Mutating a minibinder against a YopX domain protein

The target is a YopX protein domain-containing protein from Bacteroidales.

Target sequence: MARVIKFRGRSIADDSWVYGDLVQTAENKTAIWPIDSKSQIGIVEVYPESVGQYTNLLDRNKREIFEGDIVRQTWETTIVDNYDDTWDASGTQTGPVVIRTQGVCISPCLTENHTNGDKTITKNKRISGYRCEVIGNKHDNPNFFENICND

Starting binder sequence: QNVYASPEYKREVRARIKNILERNGYDAEVNVEVDDDGEATITLYISRKGSDEPFEYIIQMDASRLPVVDDPVRYIIEQLAQ

Folding the sequences together gives this model.
């Protein structure tokens, strides 16, 4: 399966997102060479902590999902007790996107069960792009998970 | 299958980058790796002629963009000149 390799970073000059190739130095200077820019723009220095790699997944709105995005993913299951009766359960999984060796995950992940009201925090929940919506990112929302966990 | 991962193509890229840097007055060691996902990692160790301490630069890009690697290398030369 062919993958697209690209990175994003937040420009130190105007705070916009830039997409392309990643250039790094030993002194922690980080830049993105834009792949969608006109050739006149050139390379853009970015905040190092804002850098994230494209996951090769699109969310339900066809938005590209990058490492460092904060996503909300829906889940649904059907529990069958007997032939005639089924119980549905559903909820959400919310948190920052990370790329792991085993796949693209949400970690840490707030899992909410909307059927019984339970909330749990887990690690490394796998992501399914079309059930997923980008709702923020770690650069713009640095305290997102802290605010949820502390209430 | 992946022409950009072949030893022959990687040698060509290393030589091209090294030549650009040397023509601009730098000594360089260049390494090019392409992984199974098609990610190219180019590691450059660049020093001025006669200097013992090289600067390290890393470029990460889609391997299919290796034909245009000269662009980020040009940025690196501009940074070294400052």
């Amino acid at each position: 399966m062919a993958r697209v390799i690209k990175f994003r970073g937040r420009s130190i000059a105007d705070d916009s997102w830039v997409y392309g190739d990643l250039v790094q130095t030993a002194e922690n200077k980080t830049a993105i060479w834009p792949i969608d820019s006109k050739s006149q723009i050139g390379i853009v220095e970015v905040y190092p902590e804002s850098v994230g790699q494209y996951t090769n997944l699109l969310d339900r709105n066809k938005r590209e999902i990058f490492e460092g995005d904060i996503v909300r993913q829906t889940w649904e299951t059907t529990i069958v007790d007997n032939y005639d009766d089924t119980w549905d359960a559903s909820g959400t999984q919310t948190g920052p996107v990370v790329i792991r060796t085993q796949g693209v995950c949400i970690s840490p992940c707030l899992t909410e069960n909307h059927t019984n009201g339970d909330k749990t925090i887990t690690k490394n929940k796998r992501i399914s792009g079309y059930r997923c919506e980008v709702i923020g990112n770690k650069h713009d929302n640095p305290n997102f998970f802290e605010n949820i966990c502390n209430d | 299958q992946n022409v950009y991962a072949s030893p022959e193509y990687k040698r060509e890229v290393r030589a091209r980058i090294k030549n650009i840097l040397e023509r601009n007055g730098y000594d360089a060691e260049v390494n090019v790796e392409v992984d199974d996902d098609g990610e190219a990692t180019i590691t450059l160790y660049i020093s001025r002629k006669g200097s013992d301490e090289p600067f390290e630069y890393i470029i990460q890009m889609d391997a299919s963009r290796l034909p245009v690697v000269d662009d980020p290398v040009r940025y690196i030369i501009e940074q070294l000149a400052q």

Every contact and binding outcome here is inferred from predicted structures, and none is measured.

Will the target be bound less tightly after the binder mutations Q60R and R65K? Yes, far less tightly, by prediction. In the starting binder, Q60 in strand 3 lies against target F7 and L22, while R65, in the following loop, forms a salt bridge with target D21. The variant has no reliable bound position. Lysine keeps the charge at 65 but has less reach, and arginine adds bulk and charge at 60, so either could be responsible. The starting design remains the reference, the best design so far, on which each step builds.

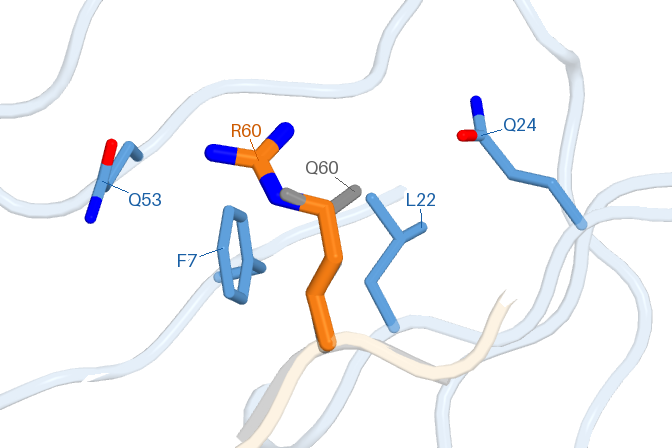
Q60R near target F7, L22, Q24 and Q53, with the old side chain gray, the new one orange and target residues blue. In every panel, a dashed line is a polar contact in that particular model; the description keeps to bonds found in a majority of the models.

Does Q60T affect how the binder binds the target? It seems to: predicted binding improves. T60 keeps the backbone hydrogen bond with target L22 and the packing against target F7, though it no longer packs against L22. Threonine branches close to the backbone and favors strands, so it may steady the pairing between binder and target strands. Q60T joins the reference.

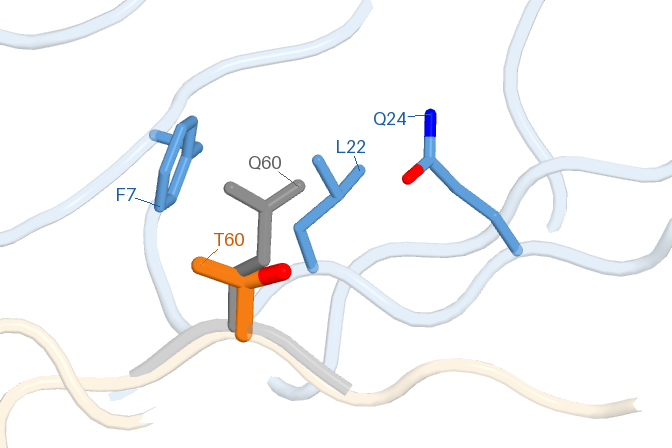
Q60T beside target F7, L22 and Q24.

Is the variant with F55R and Y57S going to bind the target worse? Yes, it is predicted to be far worse. Both positions are in binder strand 3, where F55 grazes target E27 and Y57 rests on target T25. Losing both aromatic rings may weaken the interface or the binder's own fold, but no dependable complex emerges to show which. Neither mutation is kept.

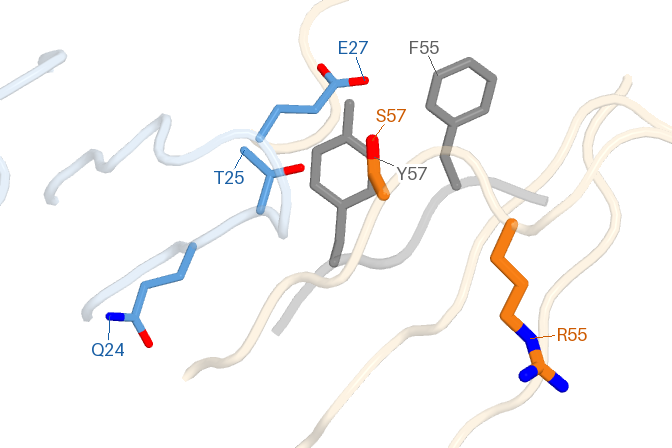
F55R and Y57S, overlaid on the reference pose, near target Q24, T25 and E27.

Will the target be held less tightly after R65M and P72Y? Yes, the modelled binding is much weaker. Methionine cannot replace the salt bridge from binder R65 to target D21. In binder helix 2, a large ring replaces P72, which only brushes target V23 and W33. Lost charge and crowding are both plausible causes, and the variant's placement is uncertain. The reference stands.

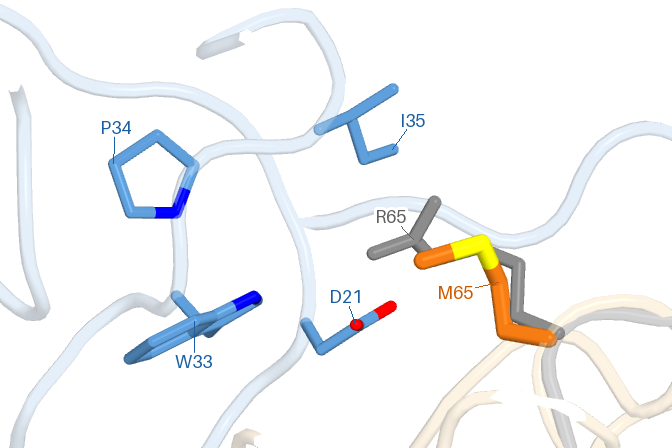
R65M, overlaid on the reference pose, near target D21, W33, P34 and I35.

Does Y57N make a difference to binding? It seems to: predicted binding weakens sharply. The binder's tyrosine lies against target T25, and with the smaller, polar asparagine no convincing complex forms. This suggests that the reference depends on the ring's packing, and Y57 stays for the next step.

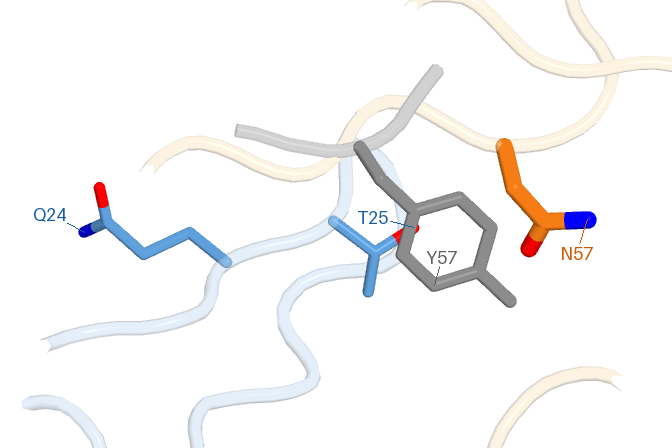
Y57N, overlaid on the reference pose, beside target Q24 and T25.

Is the R65W variant going to bind the target worse? Yes, far worse in the prediction. Binder R65 pairs its charge with target D21 and leans on target I35. Tryptophan offers plenty of packing surface but is rigid and uncharged, and the variant finds no clear seat on the target. Size alone seems a poor substitute for arginine, which is retained.

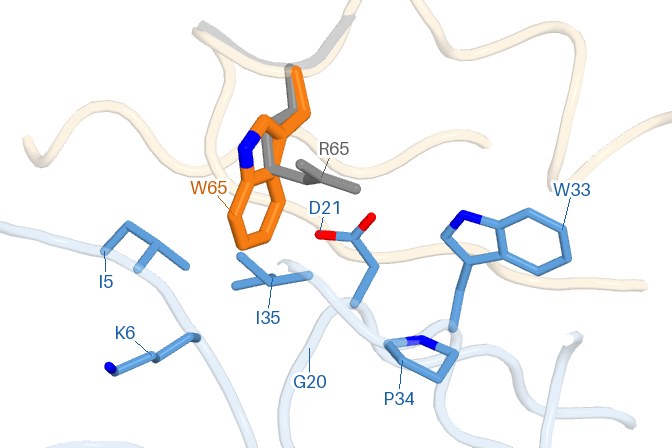
R65W, overlaid on the reference pose, among target residues including D21, W33 and I35.

Will the target be bound less tightly after D37Y and T60S? Yes, a large loss is predicted. D37, in a binder loop, sits against target R3, and tyrosine removes a negative charge beside that positive side chain. Serine lacks the methyl group of binder T60, which may matter for meeting target F7 or holding the strand's shape. The two effects cannot be separated, and both mutations are dropped.

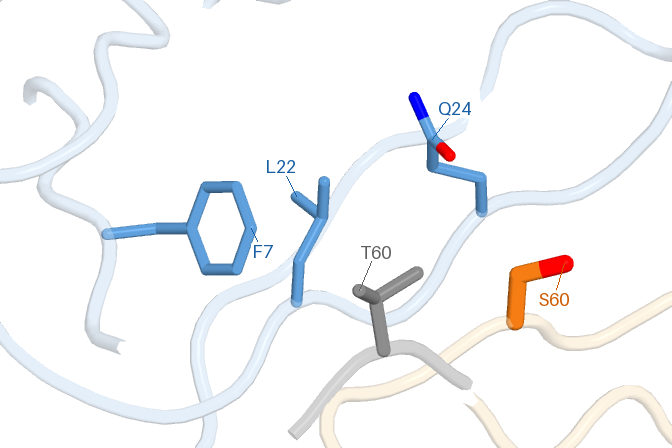
T60S, overlaid on the reference pose, near target F7, L22 and Q24.

Does R65I affect how the binder binds? It seems to: computed binding falls steeply, with no trustworthy bound arrangement. Isoleucine might seem a natural partner for target I35, but it has nothing to offer target D21. Together with the tryptophan result, this points to a need for arginine's charge, reach or hydrogen bonding. The reference is unchanged.

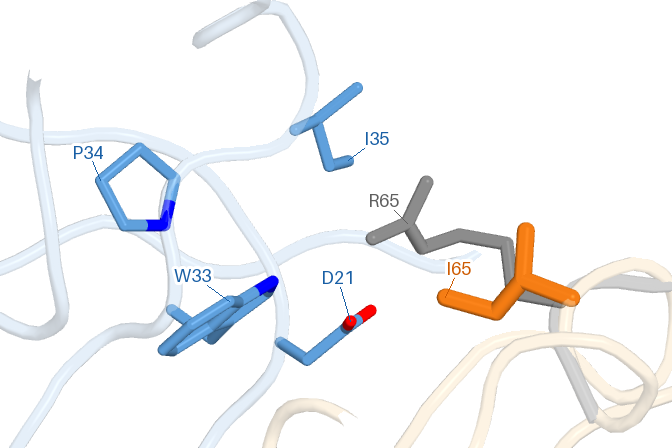
R65I, overlaid on the reference pose, near target D21, W33, P34 and I35.

Is the variant with T60V and R65S going to bind worse? Yes, it is expected to bind much worse. Valine preserves the branched shape of binder T60 next to target F7 but loses the hydroxyl, while serine at 65 cannot form a salt bridge with target D21. The earlier single mutations make position 65 the likelier cause, leaving valine's effect unknown. Neither is carried forward.

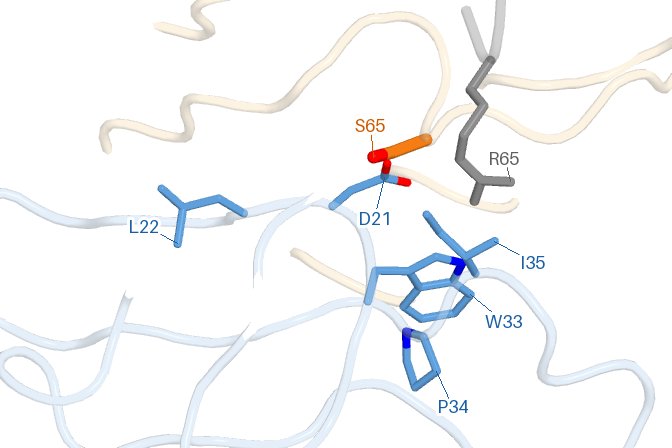
R65S, overlaid on the reference pose, among target residues including D21, W33 and I35.

Will the target be held less tightly after E56V and D62M? Yes, far less tightly, according to the prediction. Both mutations remove acidic groups from binder strand 3. E56 only skims target Q24, T25 and A26, whereas D62 touches target I5 and hydrogen-bonds to its backbone. A methionine side chain is a poor replacement in such a bond, though valine may also contribute to the loss. Both are discarded.

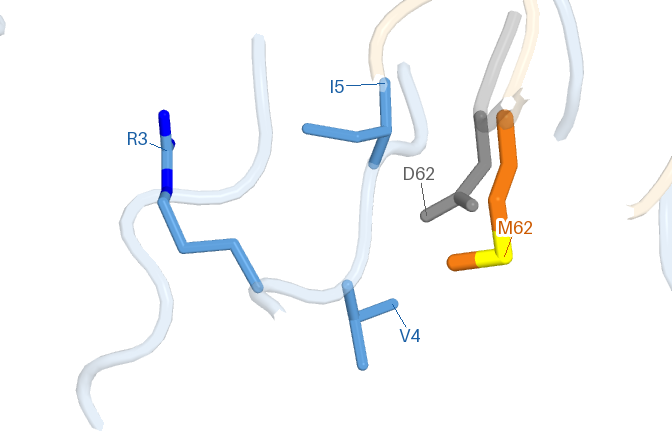
D62M beside target R3, V4 and I5.

Do Y57N and D71M together affect binding? They seem to: predicted binding improves greatly. Binder N57 still contacts target T25. In binder helix 2, D71 rests on target W33, and M71 keeps that contact while also reaching target K38 and S39. Since Y57N alone does badly on the same reference, D71M accounts for the turnaround, probably because a nonpolar side chain suits the tryptophan ring better than a charged one. Whether N57 now helps or is merely tolerated is unknown. Both mutations enter the reference.

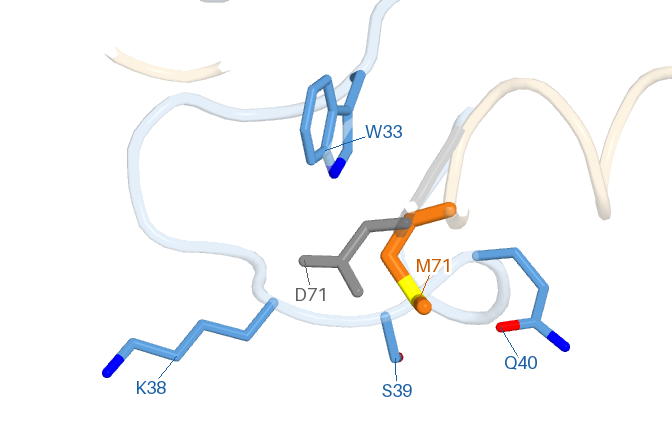
D71M near target W33, K38, S39 and Q40.

Is the variant with M61K and Y75L going to bind the target worse? Yes, its computed binding is far worse. Binder M61, in strand 3, touches target D21 and W33, and Y75, in helix 2, covers the nonpolar target residues V23, A31 and I43. Lysine could in principle pair with D21, but no credible complex appears. Burying a charge, shrinking the cover over that patch, or both may be costly. The reference keeps M61 and Y75.

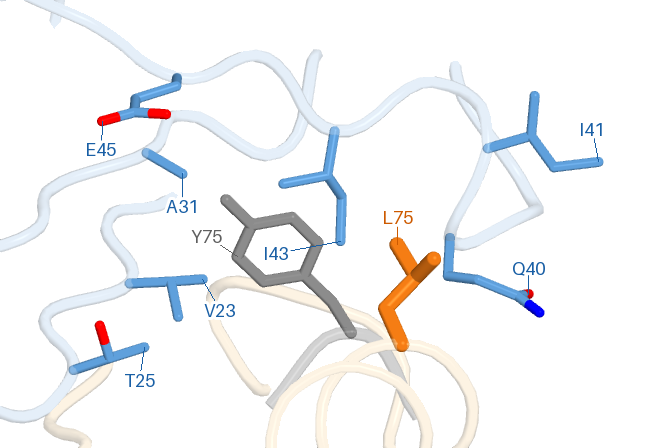
Y75L, overlaid on the reference pose, among target residues including V23, A31 and I43.

Will the target be bound less tightly after M61L and M71I? Yes, the predicted drop is large. Both binder methionines lie against target W33. Their replacements are still hydrophobic, but shorter and branched, so shape seems to matter here as well as polarity. With no settled structure for the variant, neither mutation can be singled out, and neither is kept.

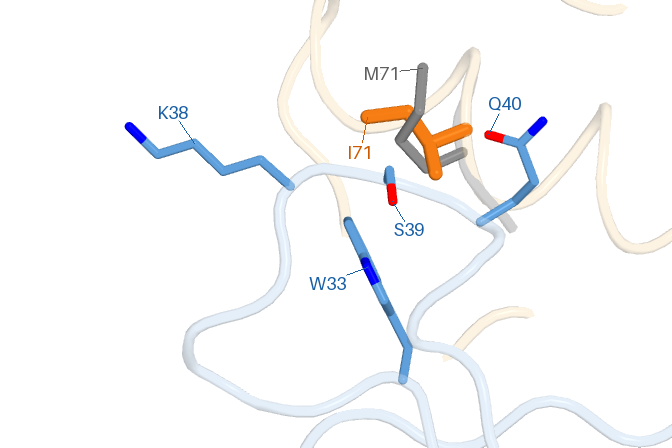
M71I, overlaid on the reference pose, near target W33, K38, S39 and Q40.

Do E39D and R65H change how the binder binds? They seem to: modelled binding weakens greatly. E39, in binder strand 2, touches target I5 and hydrogen-bonds to target Q53. In this reference, binder R65 supplements its salt bridge to target D21 with hydrogen bonds to the backbone of target W33, P34, I35 and S37. Both replacements are shorter and histidine is mostly uncharged, so these interactions may be lost. The reference stays as it is.

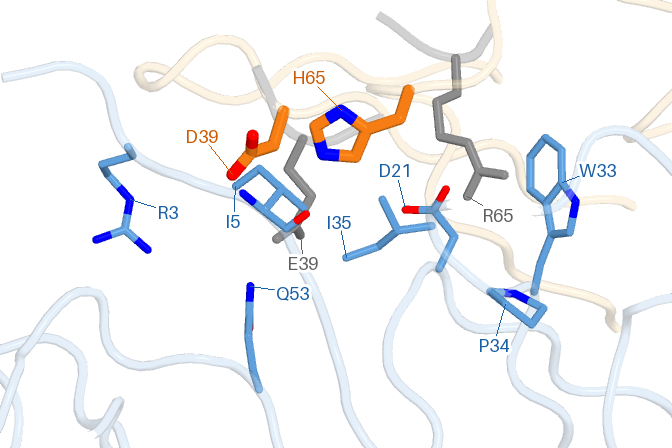
R65H and E39D, overlaid on the reference pose, among target residues including I5, D21, W33 and Q53.

Is the variant with Q1S and M71P going to bind worse? No, it is predicted to bind better. Binder position 1 makes no lasting contact with the target before or after. P71 stays against target W33 but gives up methionine's contacts with target K38 and S39, so the contacts alone do not explain the gain. Proline may steady the start of helix 2 while offering W33 a nonpolar ring, although an indirect effect of Q1S cannot be excluded. This variant becomes the reference.

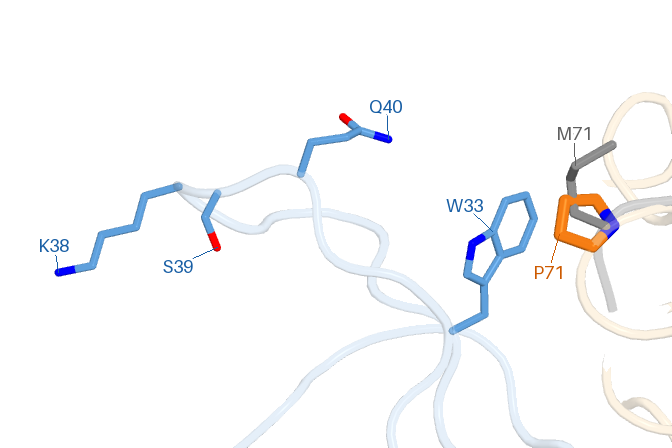
M71P near target W33, K38, S39 and Q40.

Will the target be held less tightly after F55Y and L80R? Yes, much weaker binding is expected. Binder F55 rests on target A26, and L80, in helix 2, just reaches target E27. An arginine near that glutamate looks attractive, yet the variant cannot be placed with confidence. The added polarity may disturb packing at the interface or within the binder. Both mutations are set aside.

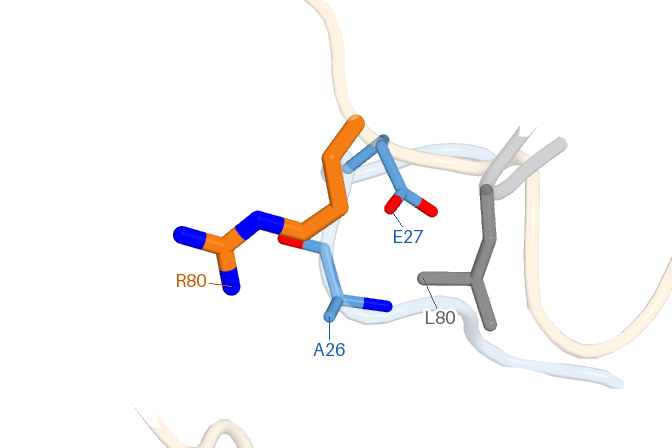
L80R, overlaid on the reference pose, near target A26 and E27.

Do D52S and P67A affect how the binder binds the target? They don't appear to: predicted binding is about the same. Both lie in binder loops and have no persistent target contact in either form, which fits the lack of change. The reference is retained without them.

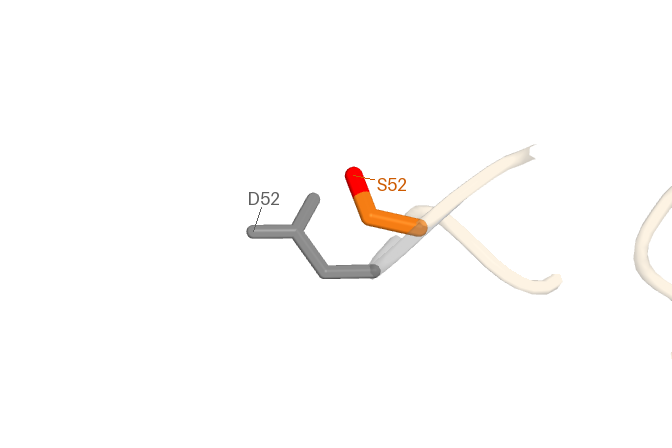
D52S, with no target residue close enough to be drawn.

The best design overall carries Q1S, Y57N, Q60T and D71P relative to the start. It is predicted to bind far better than the starting binder, and its interface is modelled with confidence.

Final binder sequence: SNVYASPEYKREVRARIKNILERNGYDAEVNVEVDDDGEATITLYISRKGSDEPFENIITMDASRLPVVDPPVRYIIEQLAQ

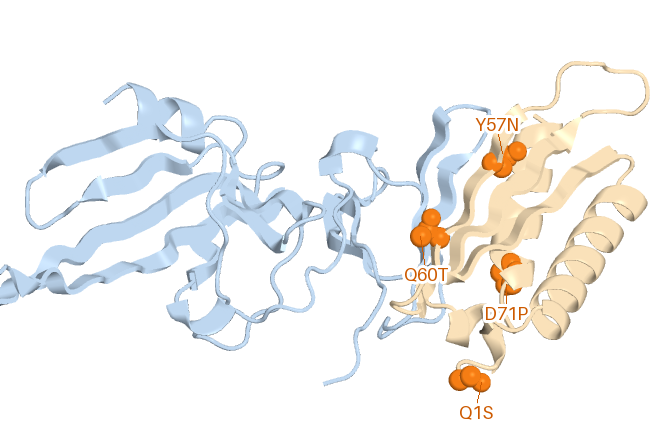
The whole final complex, with the target pale blue, the binder pale orange and the side chains that differ from the start as orange spheres.

The predictions favor a binder that pairs its strand 3 with a target strand, through backbone hydrogen bonds from binder I58 and T60 to target Q24 and L22. At binder position 60, beside target F7, threonine does better than glutamine. They also favor arginine at binder position 65, facing target D21. Every variant lacking it fares far worse, although only tryptophan and isoleucine are tested alone. The binder's acidic D37, E39 and D62 meet target R3, Q53 and the I5 backbone respectively, and look worth keeping on the evidence of paired mutations.

Against target W33, the predictions prefer a nonpolar residue at binder position 71: methionine or, in the best design, proline. Binder P72, Y75 and I76 cover the neighboring patch of target V23, A31 and I43, while M61 lies by target D21. Asparagine at binder position 57 does well only when D71 is also replaced. The changes to avoid are removing R65, giving up Y57 while D71 remains and, less certainly, altering M61 or shrinking Y75, since even swaps among hydrophobic side chains in this region can bring large predicted losses.